# Mutations at the interface of a minibinder and a DUF3304 protein

The target was a DUF3304 domain-containing protein from Pseudomonadota, and its sequence may represent a single domain. The binding site combined several strands with a glycine-rich loop and a partly acidic loop near the C-terminus.

Target sequence: MTSLTAFLWLVGCDAVLSQSRTVCVTGYNEHERGIHEYWLDDENKAGCHGNPPGRDVDQVFGGGGGFVCGCNVEPGKQVSLFWEFVQTPEDFDAKVPPEQRTVQVTIPQPESPSSRYLRVYFMEDGSTPLQWVDDMSAPELIPRKRESRV

Starting minibinder, 94 residues: STVRVIMDEKHIEHLINAVRDSKVLSEEEKREALRLLEKILRDEPLSEDELFDLGDILSKLEAAGELGPDTRIGVRPEGDRLRMYLYDKYGNEL

The two are predicted to dock like this:
Amino acid sequence: MTSLTAFLWLVGCDAVLSQSRTVCVTGYNEHERGIHEYWLDDENKAGCHGNPPGRDVDQVFGGGGGFVCGCNVEPGKQVSLFWEFVQTPEDFDAKVPPEQRTVQVTIPQPESPSSRYLRVYFMEDGSTPLQWVDDMSAPELIPRKRESRV
Amino acid sequence: STVRVIMDEKHIEHLINAVRDSKVLSEEEKREALRLLEKILRDEPLSEDELFDLGDILSKLEAAGELGPDTRIGVRPEGDRLRMYLYDKYGNEL
Repeated sequence: MTSLTAFLWLVGCDAVLSQSRTVCVTGYNEHERGIHEYWLDDENKAGCHGNPPGRDVDQVFGGGGGFVCGCNVEPGKQVSLFWEFVQTPEDFDAKVPPEQRTVQVTIPQPESPSSRYLRVYFMEDGSTPLQWVDDMSAPELIPRKRESRV
Repeated sequence: STVRVIMDEKHIEHLINAVRDSKVLSEEEKREALRLLEKILRDEPLSEDELFDLGDILSKLEAAGELGPDTRIGVRPEGDRLRMYLYDKYGNEL
């Protein structure tokens, strides 16, 4: 066995196993409909969940419907993101099933060794960008929503 | 950097009681959480490490069911401040 082959194997193995992080997650929701709950990587019991409210007319996001720490993520891993919208009373009375979504997302690489907050965004176009942040400042999003509102 | 956290007084009181009564927090975790909740009550900013530590401790209470039935912790940016609040699994702020 060559030393190059052994090096590539060790680096890959360490990158997968040693890159797991325990983080705080929170959700930010551009939909006017609330999210009853979301789960990030629930198949692996990561413990990452939230309940972000729908945005009000004067907001870019309804936000923060969960502030869960002690949840485990692995940068670079592709995982499922599940969420369910809150039903209107009309839909509930009509026995319409709650609207559910599941997508695959890749946990992004953090840009800083100190990054330990992971934001999950629920955009009106159905996309779900994930963002590492170092603090809980107001949401900034790499695909920005129409910023000219104010 | 620091962050100013705001929270309804009844939610702070609920959290203080849950911290004091906790069966899952260590005595050190209880002292730290109470110190940080008191800073919020006094409108003192938290460092980013302090916010993370508070979130970690409170999430242990949530996971253990010690916040109450179906009670969860939420955050929402409001200007240059961070509003922290309690809500149920149906999205109703308590």

The binder met this site mainly through helix 3 and strands 2 and 3. Each variant was built from and compared with the best design so far, called the reference, and mutations were carried forward only where stated. All complexes were modeled and all binding outcomes predicted, with nothing measured experimentally.

## The start of helix 3

The p.Phe52Ala variant of the binder lost predicted affinity. Binder Phe52 had rested against target Cys24, Arg116 and Tyr117, whereas the alanine variant could not be placed reliably on the target. A methyl group probably covered too little of a surface that had accommodated a whole aromatic ring.

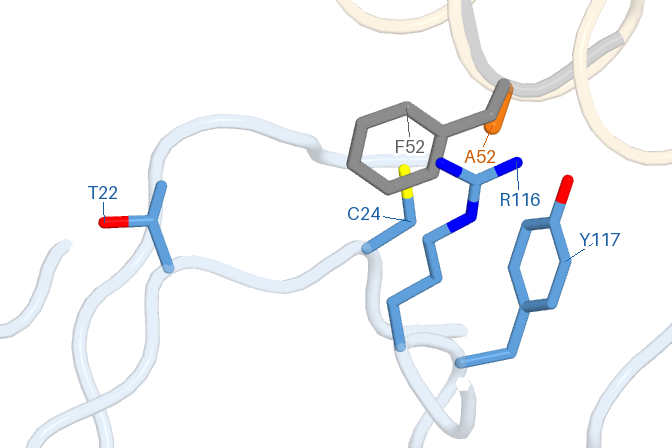
Binder p.Phe52Ala laid onto the earlier pose, with the old side chain in gray, the new one in orange, and target Thr22, Cys24, Arg116 and Tyr117 in blue. Here and below, any dashes link polar atoms that lie close in one sampled model; the discussion ignores those that don't recur across predictions.

In modeled binding, p.Glu48Tyr made the binder inferior to the reference. Binder Glu48 had lain against target Asp135, bringing like charges together. Tyrosine removed that pairing, yet no dependable binding arrangement emerged. Its bulky ring may have fitted poorly beside the acidic loop, although there were no new contacts from which to judge.

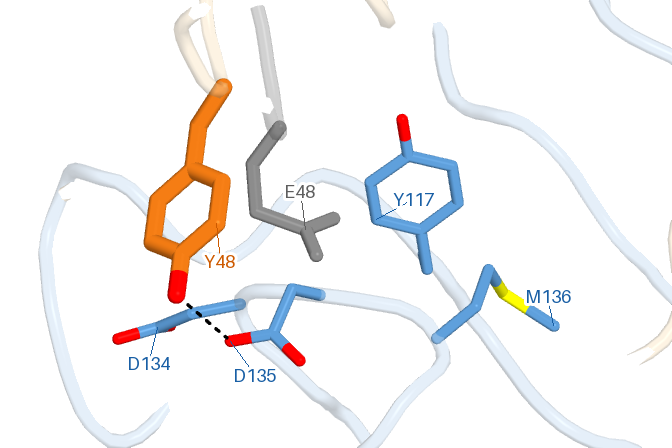
Binder p.Glu48Tyr with target Tyr117, Asp134, Asp135 and Met136.

Introducing p.Asp49Arg lowered the binder's predicted affinity. Binder Asp49 had formed a salt bridge with target Arg116, and after the mutation the binder's placement became uncertain. Reversing the charge presumably turned an attraction into a repulsion.

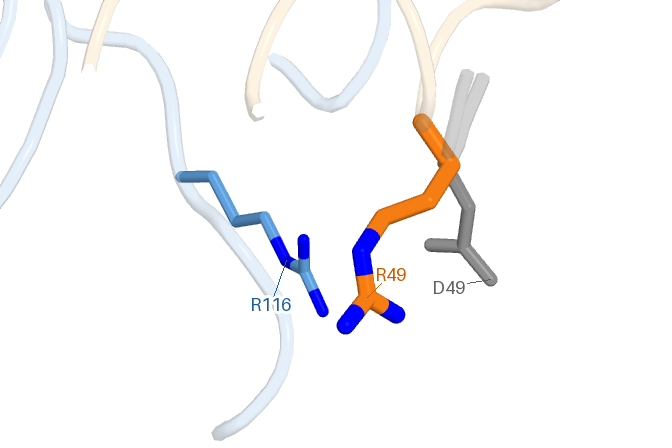
Binder p.Asp49Arg with target Arg116.

## The strands along the glycine-rich loop

Judged against the reference, p.Val75Asn, p.Tyr87Asn and p.Asp88Ser together conferred greatly diminished predicted binding. Binder Val75 had contacted target Phe67. Binder Tyr87 had lain along target Asn51, Gly65 and Gly66, hydrogen bonding to the backbone of Asn51 and Gly66, while binder Asp88 only grazed target Asn51. The variant yielded no trustworthy complex. Losing the nonpolar valine and the broad tyrosine ring was a plausible cause, but the individual effects could not be separated.

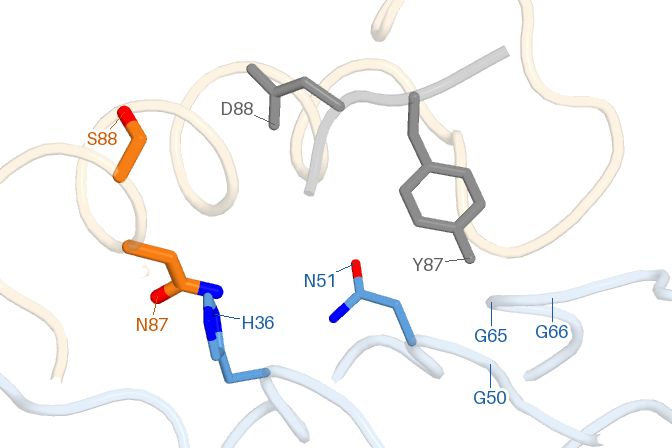
Binder p.Tyr87Asn and p.Asp88Ser laid onto the earlier pose, with target His36, Gly50, Asn51, Gly65 and Gly66.

## Helix 3 beside target Cys69

With p.Asp56Met, the variant was predicted to outperform the reference by a wide margin. Binder Asp56 had scarcely reached target Cys69 and Gly70. Methionine settled against both and against target Thr22, and binder Phe52 gained contact with target Val23. A flexible, nonpolar chain probably suited this uncharged patch better than a short carboxylate, which is costly to remove from water. This variant became the reference.

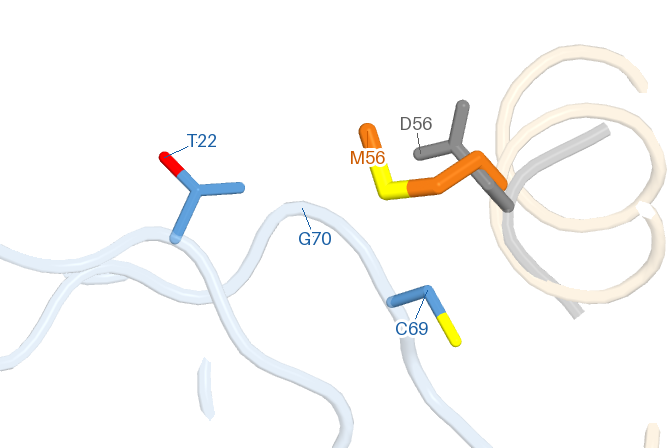
Binder p.Asp56Met with target Thr22, Cys69 and Gly70.

The p.Ser59Gly variant suffered a large loss of predicted affinity. Binder Ser59 had touched target Cys69 and hydrogen bonded to its backbone, but glycine made only marginal contact. Backbone hydrogen bonds from binder Glu48 to target Tyr117 and from binder Ile73 to target Phe67 also disappeared. Besides removing the hydroxyl, glycine may have loosened the helix.

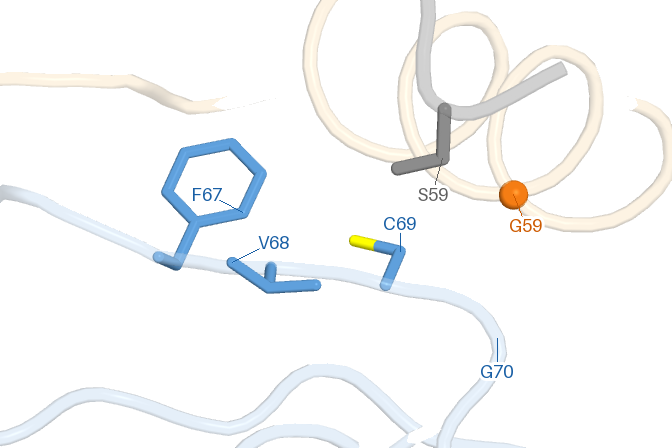
Binder p.Ser59Gly with target Phe67, Val68, Cys69 and Gly70.

In computed binding, p.Met56Phe left the binder far inferior to the reference. Phenylalanine reached target Thr22, Cys69 and Gly70 just as methionine had, so the local contacts did not explain the result. Elsewhere, binder Glu48 lost its backbone hydrogen bond to target Tyr117, binder Leu51 left target Phe67, and binder Pro77 exchanged target Ser137 for Pro139. The rigid ring may have disturbed the seating of the helix.

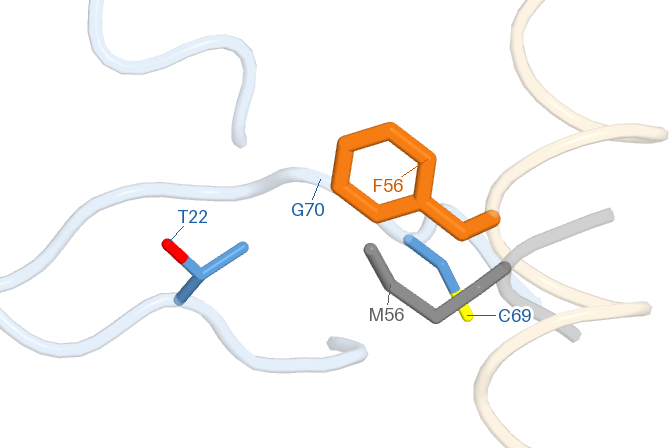
Binder p.Met56Phe with target Thr22, Cys69 and Gly70.

## Around target Met136

Introducing p.Leu82Phe raised the binder's predicted affinity. On strand 3, binder Leu82 had contacted target Met136, and phenylalanine extended that contact to Ser137. Binder Glu48 gained hydrogen bonds to target Ser137 and the Met136 backbone, and binder Glu62 bonded to target His49. In exchange, binder Phe52 left target Val23, and backbone bonds from binder Glu48 to target Tyr117 and binder Val75 to target Gly64 were lost. Fuller engagement of the loop apparently outweighed these losses, and the variant became the reference.

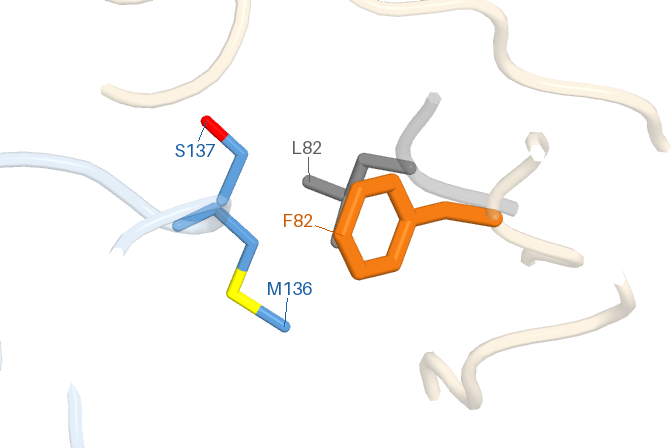
Binder p.Leu82Phe with target Met136 and Ser137.

The p.Glu48Asn variant lost affinity in the prediction. Binder Asn48 stayed against target Asp135 without the like charge and formed a backbone hydrogen bond to target Arg116, but it lacked glutamate's bonds to target Met136 and Ser137. Binder Val75 recovered its bond to target Gly64, while binder Leu51, Met56 and Glu62 parted from target Phe67, Gly70 and His49, respectively. In this background, relieving the repulsion seemed insufficient to repay the lost interactions.

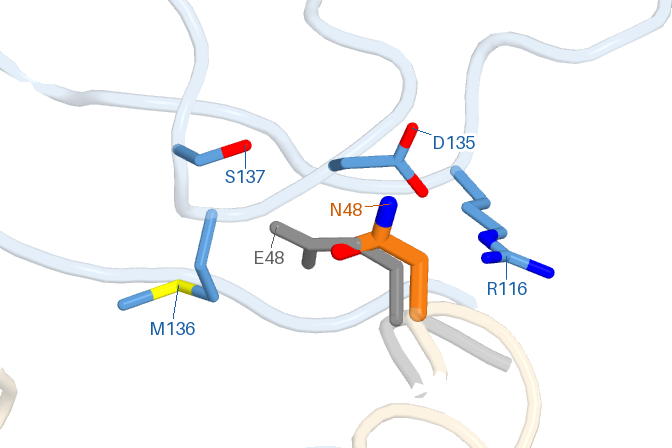
Binder p.Glu48Asn with target Arg116, Asp135, Met136 and Ser137.

## Helix 3 against the target strands

For binding the target, p.Phe52Tyr was predicted to be inferior to the reference. Tyrosine retained phenylalanine's contacts with target Cys24, Arg116 and Tyr117, but its hydroxyl gained no hydrogen bond to the target. Binder Met56 lost contact with target Thr22 and Gly70, although binder Val75 regained its backbone bond to target Gly64. The added polar group may have unsettled the neighboring methionine.

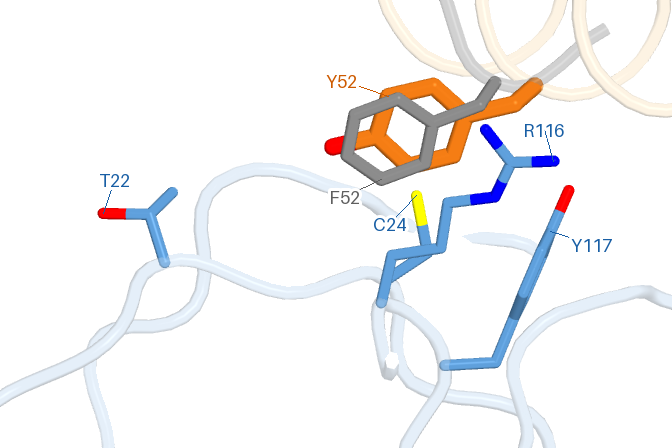
Binder p.Phe52Tyr with target Thr22, Cys24, Arg116 and Tyr117.

Introducing p.Ser59Leu sharply lowered the expected affinity. Leucine touched target Val68 and Cys69 but could not reproduce serine's hydrogen bond to the Cys69 backbone. Binder Leu51, Met56 and Glu62 also lost their respective contacts with target Phe67, Thr22 and His49. Since both a smaller and a larger replacement fared badly, the position probably depended on a compact hydrogen-bonding group.

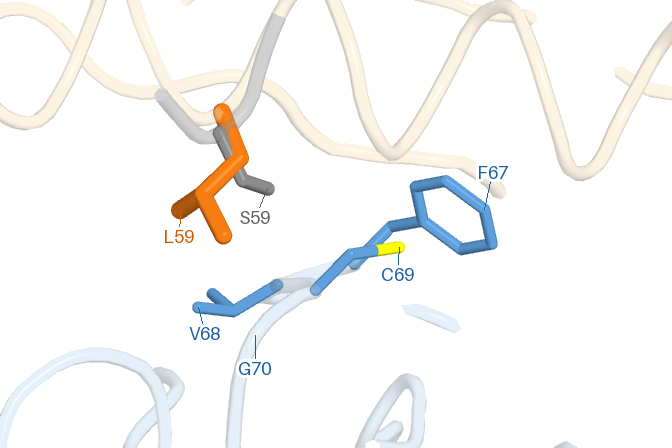
Binder p.Ser59Leu with target Phe67, Val68, Cys69 and Gly70.

## Helices 2 and 3 and the adjoining strands

Relative to the reference, p.Leu41Arg, p.Glu48Asn and p.Phe82Leu together conferred improved predicted binding. The binder shifted on the target. Its Asn48 gave up glutamate's contacts with target Asp135, Met136 and Ser137, hydrogen bonding instead to the backbone of target Asp134 and, through its own backbone, to target Tyr117. Binder Leu82 kept target Met136 but not Ser137, and position 41 on helix 2 had no persistent target contact before or after.

Binder Leu51 gained contact with target Tyr117, as did binder Phe52 with target Thr22 and Val23. Binder Met56, Glu62 and Arg72 lost their links to target Thr22, His49 and Glu37, respectively. Asn48 alone had been unfavorable, and Leu82 had ranked below Phe82, so the effects appeared to depend on context, and no single mutation could be credited. All three were carried into the new reference.

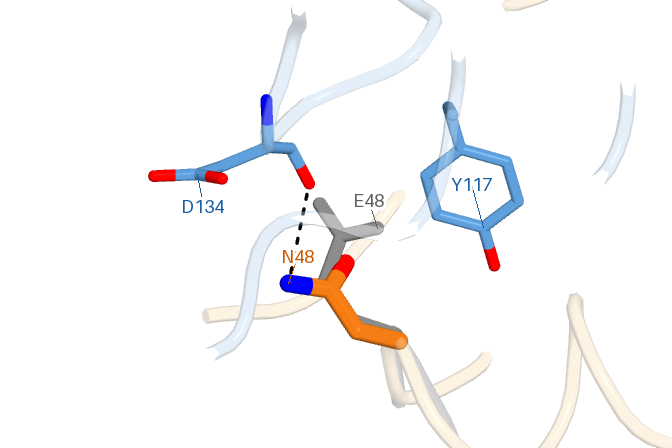
Binder p.Glu48Asn with target Tyr117 and Asp134, the old binder laid onto the new pose.

Against a variant carrying p.Phe52Tyr, p.Gly55Phe and p.Pro77Arg, the reference was predicted to be by far the better binder. Binder Tyr52 kept target Cys24, Arg116 and Tyr117 as neighbors but lost Thr22, Val23 and the backbone bond to Tyr117. Binder Gly55 had only brushed target Phe67 and Cys69, whereas phenylalanine pressed against target Phe67, Tyr117 and Met136. Binder Arg77 formed a salt bridge with target Glu140 and touched Ser137 and Pro139, but lacked proline's contacts with target Tyr28 and Ala138.

Binder Asn48 also changed partners, and binder Leu51 left target Phe67. The added bulk may have crowded the interface, although the large decline could not be assigned to one mutation.

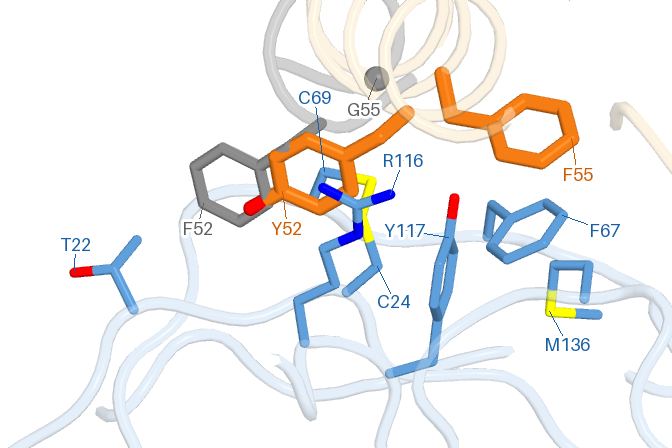
Binder p.Phe52Tyr and p.Gly55Phe with target Thr22, Cys24, Phe67, Cys69, Arg116, Tyr117 and Met136.

## Strand 2 near target Tyr28

The p.Pro77Tyr variant lost computed affinity. Binder Pro77 had nestled among target Tyr28, Ser137, Ala138 and Glu140. Tyrosine lay along target Met136, Ser137 and Ala138 and hydrogen bonded to the Met136 backbone. The binder shifted, its Asn48 trading target Tyr117 and Asp134 for Arg116 and Asp135, and its Leu51 losing target Phe67. Compact proline probably fitted this recess with less disturbance to helix 3.

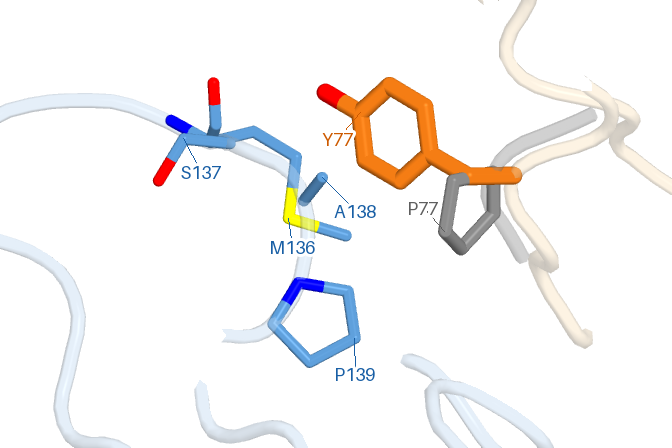
Binder p.Pro77Tyr with target Met136, Ser137, Ala138 and Pro139, the old binder laid onto the new pose.

In predicted binding, p.Val75Gln made the binder far inferior to the reference. Binder Val75 had contacted target Thr26 and Phe67 while its backbone bonded to target Tyr28 and Gly64. Glutamine still touched target Thr26 and Phe67, reached Met136, and hydrogen bonded to Thr26, Tyr28 and the Gly64 backbone. However, the bonds from the residue's own backbone were gone, and binder Leu51 lost target Phe67. The new bonds may not have repaid the cost of burying an amide in place of a strand-favoring, nonpolar valine.

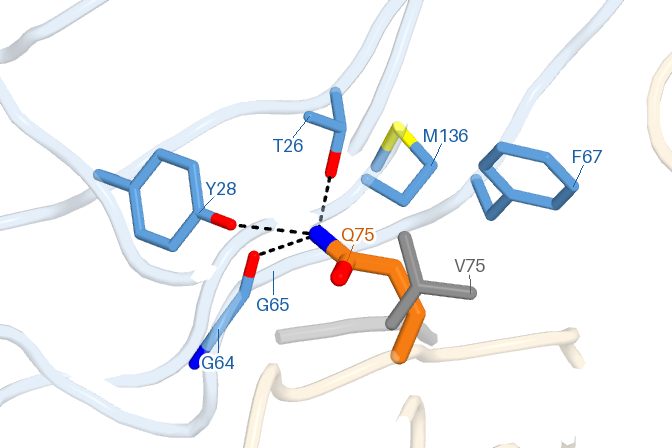
Binder p.Val75Gln with target Thr26, Tyr28, Gly64, Gly65, Phe67 and Met136.

## The binder's terminal loop, helix 2 and strand 2

Compared with the reference, p.Gly91Ser conferred essentially no change in predicted binding. Binder Gly91, in a loop, had made only glancing contact with target Pro53, and serine formed no lasting contact. The position seemed to contribute little to the interface, and glycine was retained.

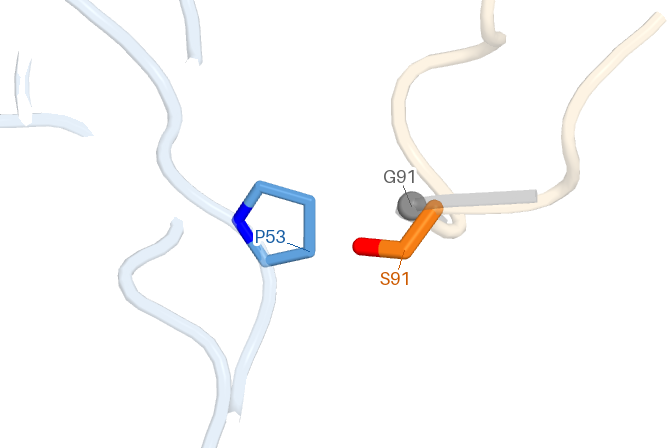
Binder p.Gly91Ser with target Pro53.

With p.Glu32Arg, the variant was expected to roughly match the reference as a binder. Neither side chain at this helix 2 position engaged the target consistently, which probably explained why a charge reversal was tolerated here, unlike at binder Asp49. The reference was unchanged.

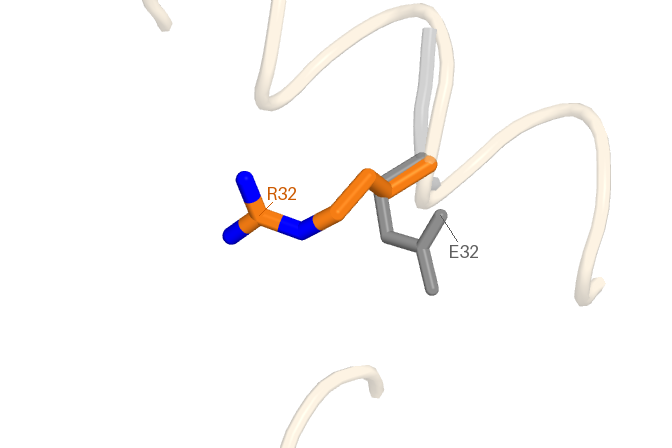
Binder p.Glu32Arg, with no target residue near enough to be drawn.

The p.Arg76Thr variant lost a great deal of predicted affinity. Binder Arg76 had hydrogen bonded to the backbone of target Phe61 and formed a salt bridge with target Glu140. Threonine instead touched target Gly63 and bonded to its backbone. Binder Val75 lost its bond to target Tyr28, and binder Pro77 moved from target Ser137 and Glu140 to Pro139. New links from binder Met56 to target Thr22 and binder Tyr87 to target Asn51 did not compensate. Arginine's length and charge probably let it span the glycine-rich and acidic loops as threonine could not.

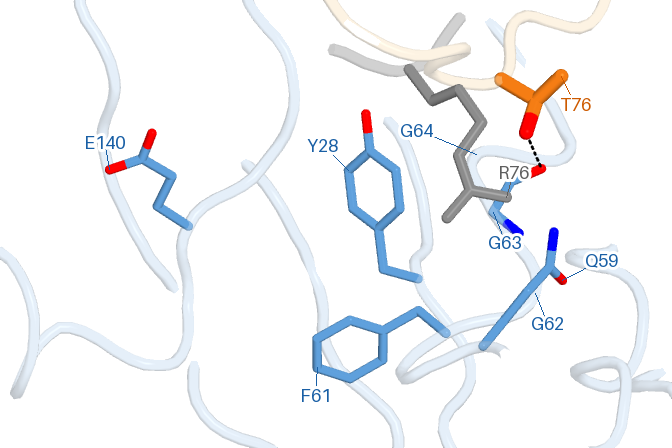
Binder p.Arg76Thr with target Tyr28, Gln59, Phe61, Gly62, Gly63, Gly64 and Glu140.

## The whole interface

The best design overall was the variant that introduced p.Leu41Arg, p.Glu48Asn and p.Phe82Leu, and it was predicted to bind far better than the start. Because position 82 had returned to leucine, its net mutations were p.Leu41Arg, p.Glu48Asn and p.Asp56Met.

Final sequence: STVRVIMDEKHIEHLINAVRDSKVLSEEEKREALRLLEKIRRDEPLSNDELFDLGMILSKLEAAGELGPDTRIGVRPEGDRLRMYLYDKYGNEL

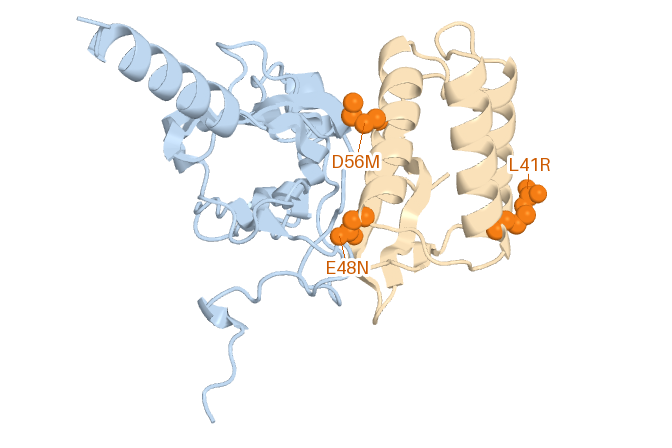
The final complex, with the target in pale blue, the binder in pale orange, and side chains that differ from the start as orange spheres.

On binder helix 3, the predictions favored an acidic residue at 49 opposite target Arg116, phenylalanine at 52 against target Cys24 and Tyr117, flexible methionine at 56 over target Cys69 and Gly70, and small, polar serine at 59 for the target Cys69 backbone. Preferences at binder positions 48 and 82 depended on context: Asn48 with Leu82 came out ahead when accompanied by Arg41, whereas single mutations favored Glu48 and Phe82.

On the binder's strands, the predictions favored nonpolar valine at 75, long and positively charged arginine at 76, and compact proline at 77. Binder Leu51, Ile73, Val75 and Met84 gave target Phe67 a nonpolar surround, while binder Tyr85 and Tyr87 hydrogen bonded to the backbone of the glycine-rich loop, although of these only Val75 was varied alone.

The predictions disfavored a charge reversal at binder position 49, aromatic rings at 48, 56 or 77, shrinking or hydroxylating Phe52, removing the Ser59 hydroxyl, placing an amide at 75, and shortening Arg76. New local contacts were not enough by themselves, and larger side chains often came with the loss of interactions elsewhere along the interface.